User: I have a nanobody and its target, a PqqD family peptide modification chaperone from Alphaproteobacteria.

Target: MTEFFSFVSKAEKIRCRPEEAGNHLLYNPRTDLLHIVDLRGKQIFDLCDGRAIDDVVREGCALFEGTASTVAAQQVLDFLCALKRRDLVVMR

Starting nanobody: QVQLQESGGGLVQAGGSLRLSCAVSGSISSFNRMGWYRQAPGKQREFVASIFGSDWTFYRDSVKGRFTISRDNAKNTVYLQMNSLKPEDTAVYYCNARGYLRLTSPSPLEYWGQGTQVTVSS

Folding the sequences together gives this model.
């Protein structure tokens, strides 16, 4: 069985700048890649402060008005995995 | 279709300066990031500098304070001013353009120039 990560933090030295329509740019200097996220994505990224992943999922689900809670939870988890794949967060 | 053409490379003595230019043709409107990479023989291509818009810049630590990236949108040109050059700066320098990357996309839309040789003699 694959071990689950329990906690998530922003990776070191990630730079952020607001953009139009609530979008934000996340720059990773280690990869030289510039990512664009919408406001919800920025809000989920801001929750990644070392807290438990379960807490990020619970609080992130509140950002999905009109969405079934199991669908919202999976979308938060998928987004956290995408952040990890891009080295924008670290999980432990 | 976007084409990038570097110029300004050459041979220079240690301590000297060079200014690289990257002329951009075609449509640039889909690119928010311009940058420079370099590759010495037998080594991996490495990041040198990036500029987003006019003033959001990032540098490799070993060149910070010596190199300056800038951008003239009216001329569709990106510059790399290289001062206090050292023999370890010897490489082919490549201009690179990238657009935004949505988090789930497999790769960014990007283009590379053909490169310009910089040789710093001791």

How does it sit?

Expert: The prediction gives it no reliable position on the target. Every structure here is computed, and every effect comes from a model's rating of the interface, so nothing is measured. Residues are numbered straight along each chain, without an antibody numbering scheme.

User: The first round is F52→W + R98→E, in the binder's CDR2 and CDR3. What happens?

Expert: Neither original residue has a known partner. The pair scores below the start and remains unplaced, so contacts cannot say whether the larger ring or the reversed charge is responsible.

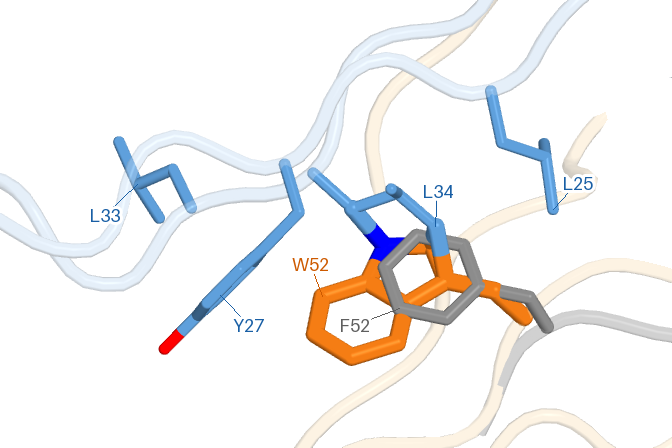
F52→W (old side chain gray, new orange) near target L25, Y27, L33 and L34 (blue), with the old binder laid onto the new pose. Each close-up shows one of several predicted models, with close polar atoms joined by dashes; a bond that most other predictions lack is treated as absent in the text.

User: What about S50→T in CDR2?

Expert: S50 has no dependable contacts either. Adding a methyl group is expected to hurt, though with the pose still uncertain there is no structural explanation.

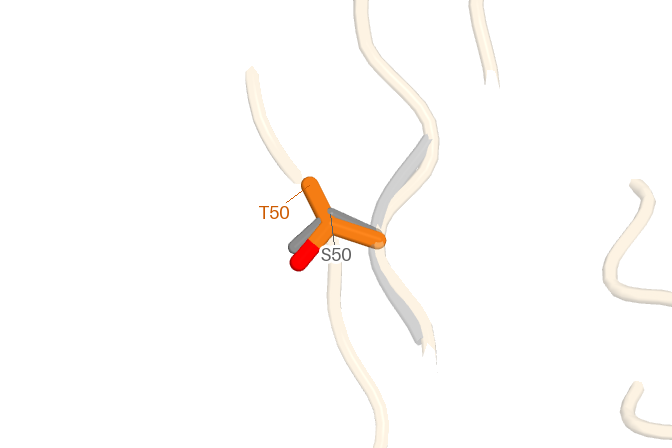
S50→T, with the old binder overlaid on the new pose and no target residue near enough to draw.

User: And L103→G in CDR3?

Expert: This removes a hydrophobic side chain whose partners are unknown. Predicted binding is reduced, and the binder still does not settle anywhere.

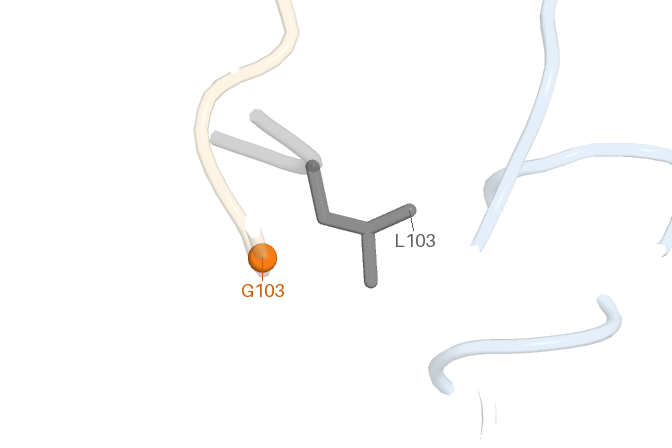
L103→G, with the old binder overlaid on the new pose and no target residue within drawing range.

User: How does S50→D + F58→P fare?

Expert: Both CDR2 residues lack established contacts. The variant scores below the start, again without a trustworthy pose. Proline might distort the backbone, but its effect cannot be separated from the added charge.

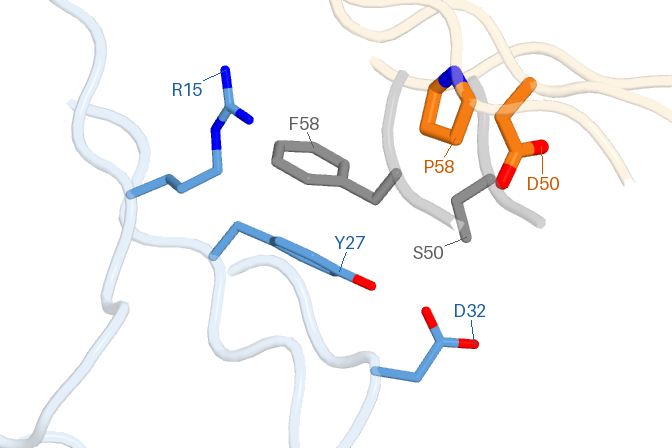
S50→D + F58→P near target R15, Y27 and D32.

User: Next is R33→H + L103→V, in CDR1 and CDR3.

Expert: Neither residue has a defined partner beforehand. The modelled interface improves, and this becomes the best design so far, with a credible pose. Binder H33 hydrogen-bonds to target D32 and rests against D32 and L34. Binder V103 nestles among target H35 and the helix residues F79, A82 and L83, while its backbone bonds to R86. A compact hydrophobic group plausibly suits that patch, but neither mutation can take sole credit.

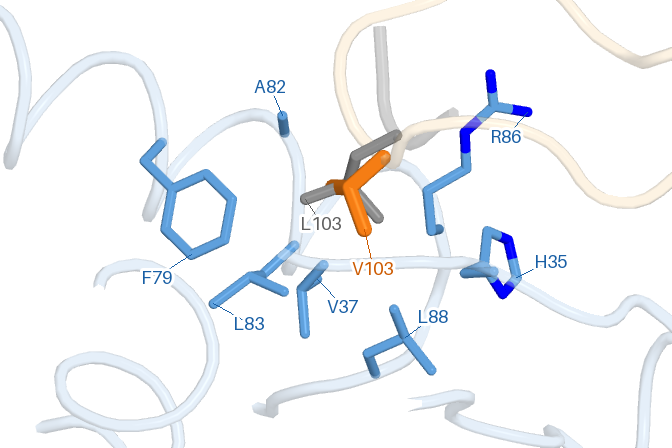
L103→V among target H35, V37, F79, A82, L83, R86 and L88.

User: Building on that, what does P108→K do in CDR3?

Expert: P108 only grazes target L33. Predicted binding is essentially unchanged, so proline stays. Lysine grazes the same residue, while binder L101 gains contact with L33 and binder H33 loses its bond to D32. This edge position seems tolerant.

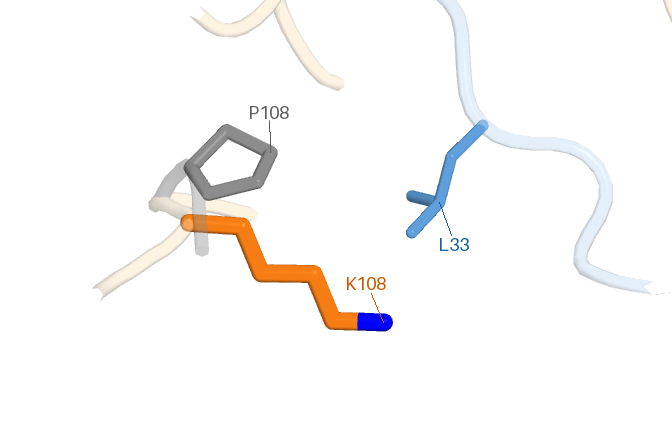
P108→K beside target L33.

User: What about D55→H in CDR2?

Expert: D55 forms a salt bridge with target R17. The modelled interface deteriorates sharply, and the pose becomes unreliable. A mostly neutral histidine cannot replace the negative charge, which suggests that the bridge anchors this loop.

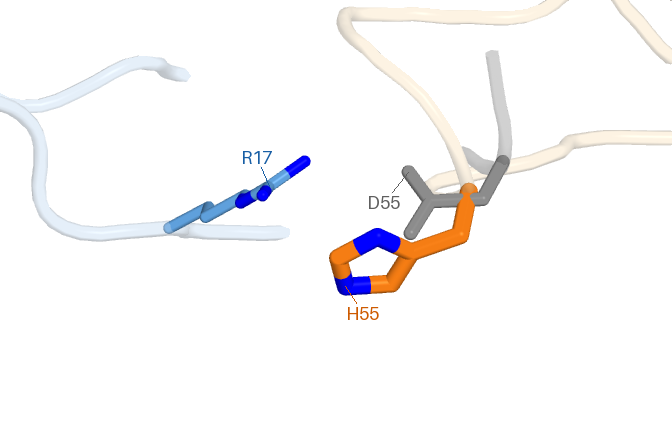
D55→H next to target R17.

User: And its neighbours, W56→Y + T57→E?

Expert: W56 lies across target R15, C16, R17, L25 and L34, and the backbone of T57 hydrogen-bonds to R15. The pair scores far below the best design so far, with no dependable placement. Tyrosine may cover too little of that broad strand surface, though the glutamate could also be responsible.

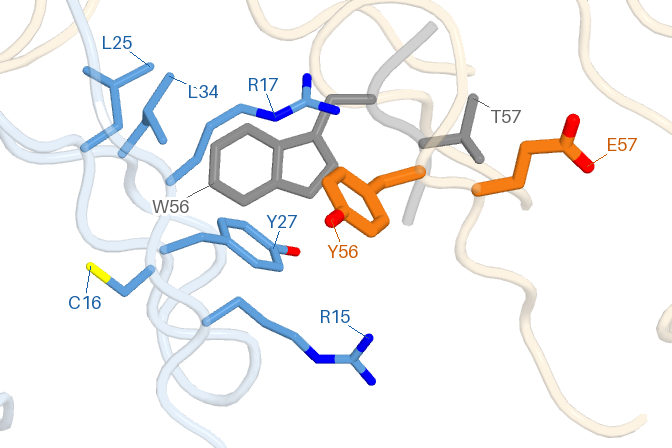
W56→Y + T57→E by target R15, C16, R17, L25, Y27 and L34.

User: What comes of T57→D + R98→D?

Expert: T57 has its backbone bond to target R15. R98 forms a salt bridge with target D32, bonds to its backbone and leans on L33. Predicted binding is greatly reduced, and the pose dissolves. An acid at 98 would probably repel D32, but both positions have been made acidic only alongside other mutations, so the blame stays open.

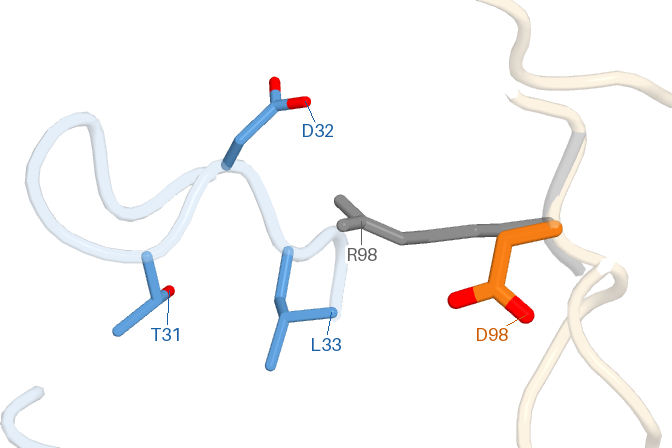
R98→D near target T31, D32 and L33, with the variant laid onto the earlier design's pose.

User: What about L101→I in CDR3?

Expert: L101 makes backbone-to-backbone hydrogen bonds with target L34 and I36, and its side chain meets H35 and R86. The mutation is expected to help and is carried forward. Isoleucine keeps those bonds and the H35 contact but loses R86. Beta-branched residues favor an extended backbone, which may steady the pairing with the target's strand.

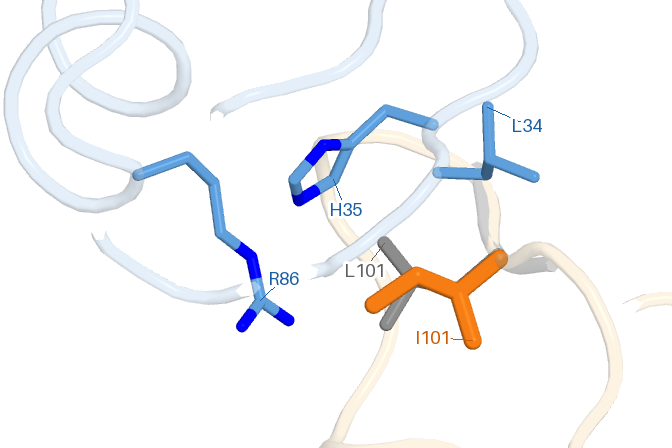
L101→I by target L34, H35 and R86.

User: And T104→S, further along that loop?

Expert: T104 just brushes target A82. Serine scores below it, so threonine stays. S104 skims F79 and A82, and binder P108 loses contact with target L33. The missing methyl may loosen the loop, though such light contacts explain little.

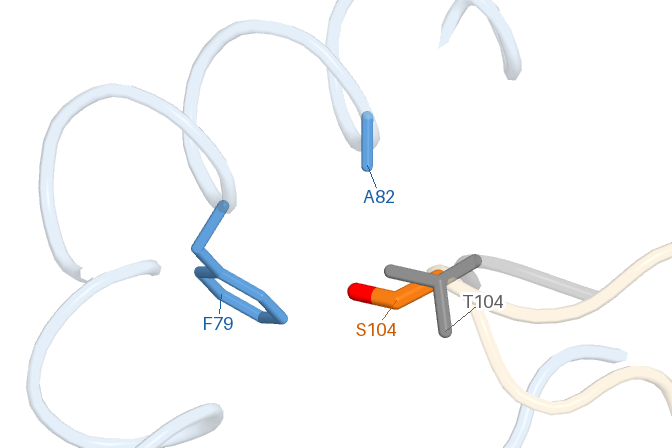
T104→S near target F79 and A82.

User: How about S50→A + D55→N?

Expert: In the current pose, S50 hydrogen-bonds to target D32 and D55 pairs with R17. The modelled interface deteriorates badly, leaving no reliable pose. Alanine has no hydroxyl and asparagine no charge. Losing the salt bridge could be enough, judging by D55→H, but alanine may contribute.

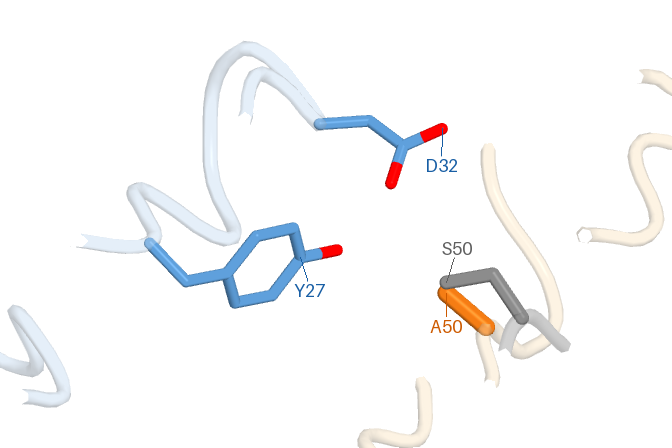
S50→A near target Y27 and D32.

User: What does P106→W do in CDR3?

Expert: P106 makes only glancing contact with target R86. Tryptophan is expected to hurt a great deal, and the binder can no longer be placed with confidence. The bulky ring may not fit where this loop passes the helix.

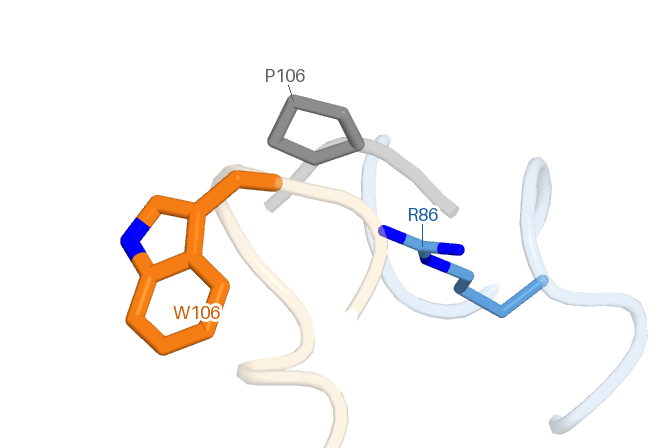
P106→W beside target R86.

User: And H33→I in CDR1?

Expert: H33 hydrogen-bonds to target D32 and touches D32 and L34. The variant scores far below the best design so far. Isoleucine retains only L34. Binder I101, R102 and V103 gain contacts with target L33, I36 and V37 respectively, but binder Y37 loses D32, and R98 and P108 lose L33. A purely hydrophobic group probably sits poorly beside the aspartate and shifts the fit.

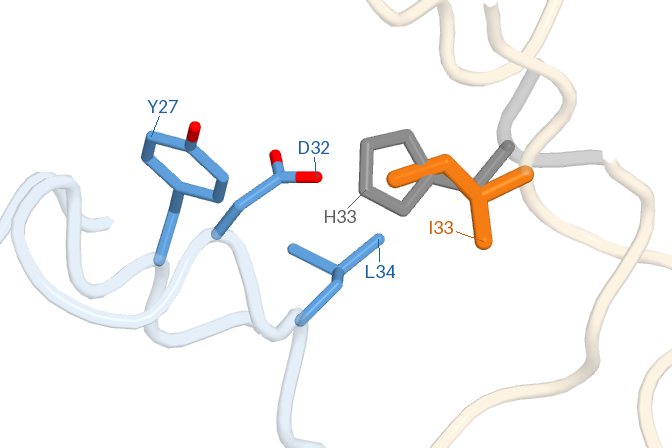
H33→I near target Y27, D32 and L34.

User: What about Y100→V in CDR3?

Expert: Y100 rests on target L25, L34 and I36. Predicted binding is improved, and valine is kept. It touches L34, H35 and I36, giving up L25, while binder V103 now reaches target V37. A smaller, beta-branched residue may let the loop lie closer along the strand.

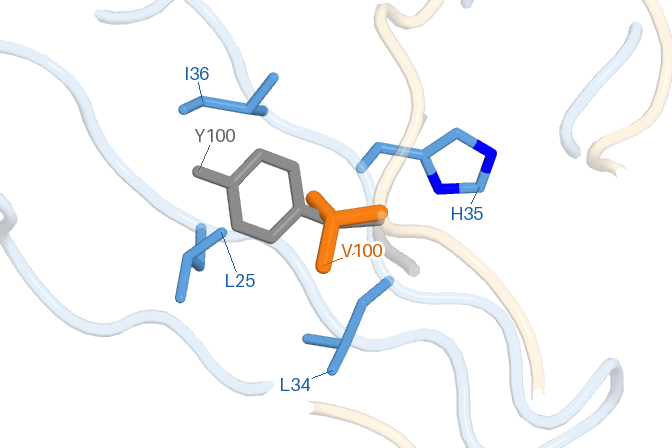
Y100→V among target L25, L34, H35 and I36.

User: How does P106→G fare?

Expert: By now the backbone of P106 hydrogen-bonds to target R86. Glycine scores above proline and joins the design. The bond persists, although binder V103 loses target V37. Taken with the tryptophan result, this suggests the position benefits from little bulk or a freer backbone.

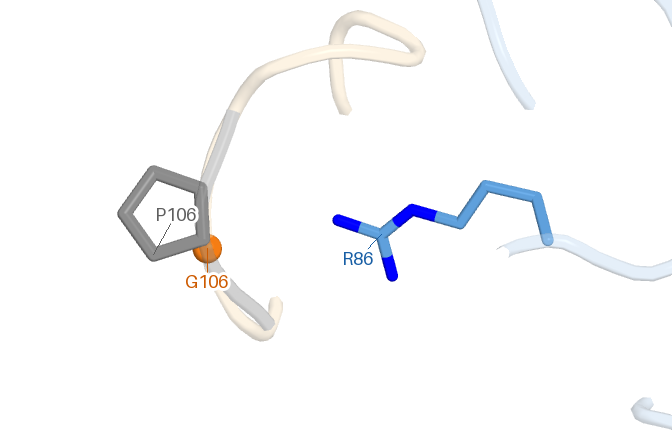
P106→G beside target R86.

User: And G99→R + P108→L, both in CDR3?

Expert: G99 has no consistent target partner, and P108 lies against target L33. The modelled interface improves, so both are carried forward. R99 also lacks a steady partner, and L108 keeps L33. Binder V100, I101 and R102 gain target L25, L33 and I36 respectively, while binder H33 and Y37 lose their hydrogen bonds to D32, and H33 no longer rests on it. Leucine may suit hydrophobic L33, but arginine could matter by reshaping the loop.

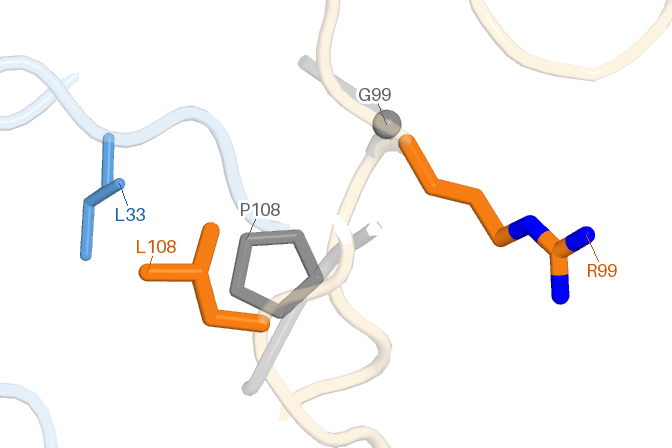
G99→R + P108→L, with target L33 drawn.

User: What does R102→L do in the same loop?

Expert: R102 lies along target I36, and its backbone bonds to R86. Predicted binding is sharply reduced and the pose turns uncertain, so arginine stays. Its long chain and positive charge may suit a spot near target D38, although no salt bridge is established.

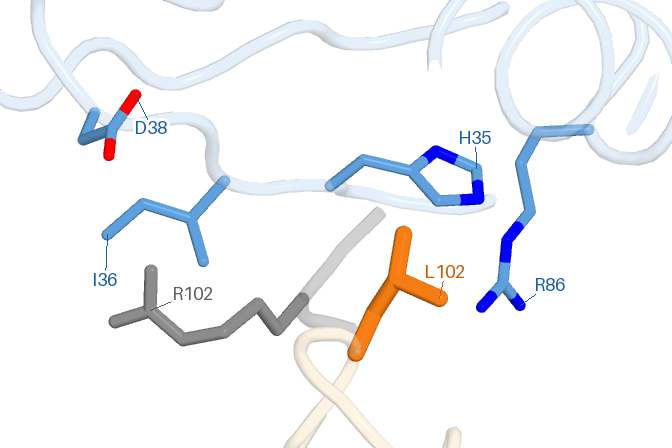
R102→L near target H35, I36, D38 and R86, with the variant laid onto the earlier design's pose.

User: Which design is best overall?

Expert: The one carrying R33→H + G99→R + Y100→V + L101→I + L103→V + P106→G + P108→L. It scores far above the start and has a confidently predicted interface.

Final nanobody: QVQLQESGGGLVQAGGSLRLSCAVSGSISSFNHMGWYRQAPGKQREFVASIFGSDWTFYRDSVKGRFTISRDNAKNTVYLQMNSLKPEDTAVYYCNARRVIRVTSGSLLEYWGQGTQVTVSS

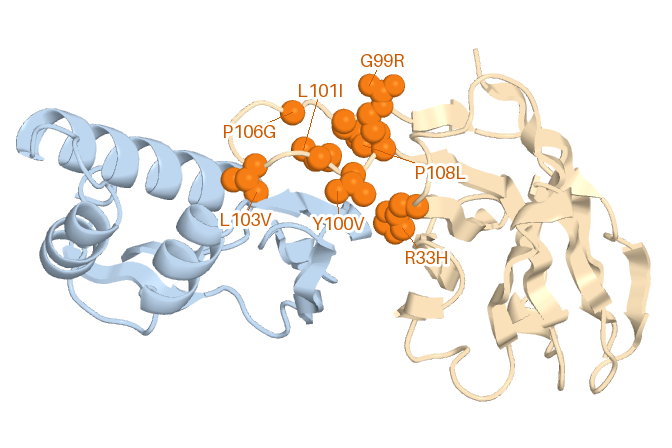
The final complex, with the target pale blue, the binder pale orange and the changed side chains as orange spheres.

User: So what does this target want from a binder?

Expert: The predictions favor a CDR3 that pairs backbone to backbone with the target's strand at L34 and I36, using compact, beta-branched hydrophobic residues at binder positions 100, 101 and 103. V103 also reaches the helix at F79, A82 and L83, and the backbones of R102, V103 and G106 bond to target R86. Arginine is preferred to leucine at 102, threonine to serine at 104, and glycine to larger residues at 106.

In CDR2, they favor an acid at 55 facing target R17, with W56 spread over R15 through R17, L25 and L34, flanked by F52 and F58. Around target D32 and L33, the best design uses H33, F47, R98 and L108. H33 ends up against Y27, L33 and L34, so its ring may matter more than its earlier hydrogen bond.

The predictions argue against removing the charge at 55, putting isoleucine at 33, stripping the side chain at 103 or adding bulk at 106. Acids at 57 or 98 and tyrosine at 56 also look risky, though that evidence comes only from paired mutations.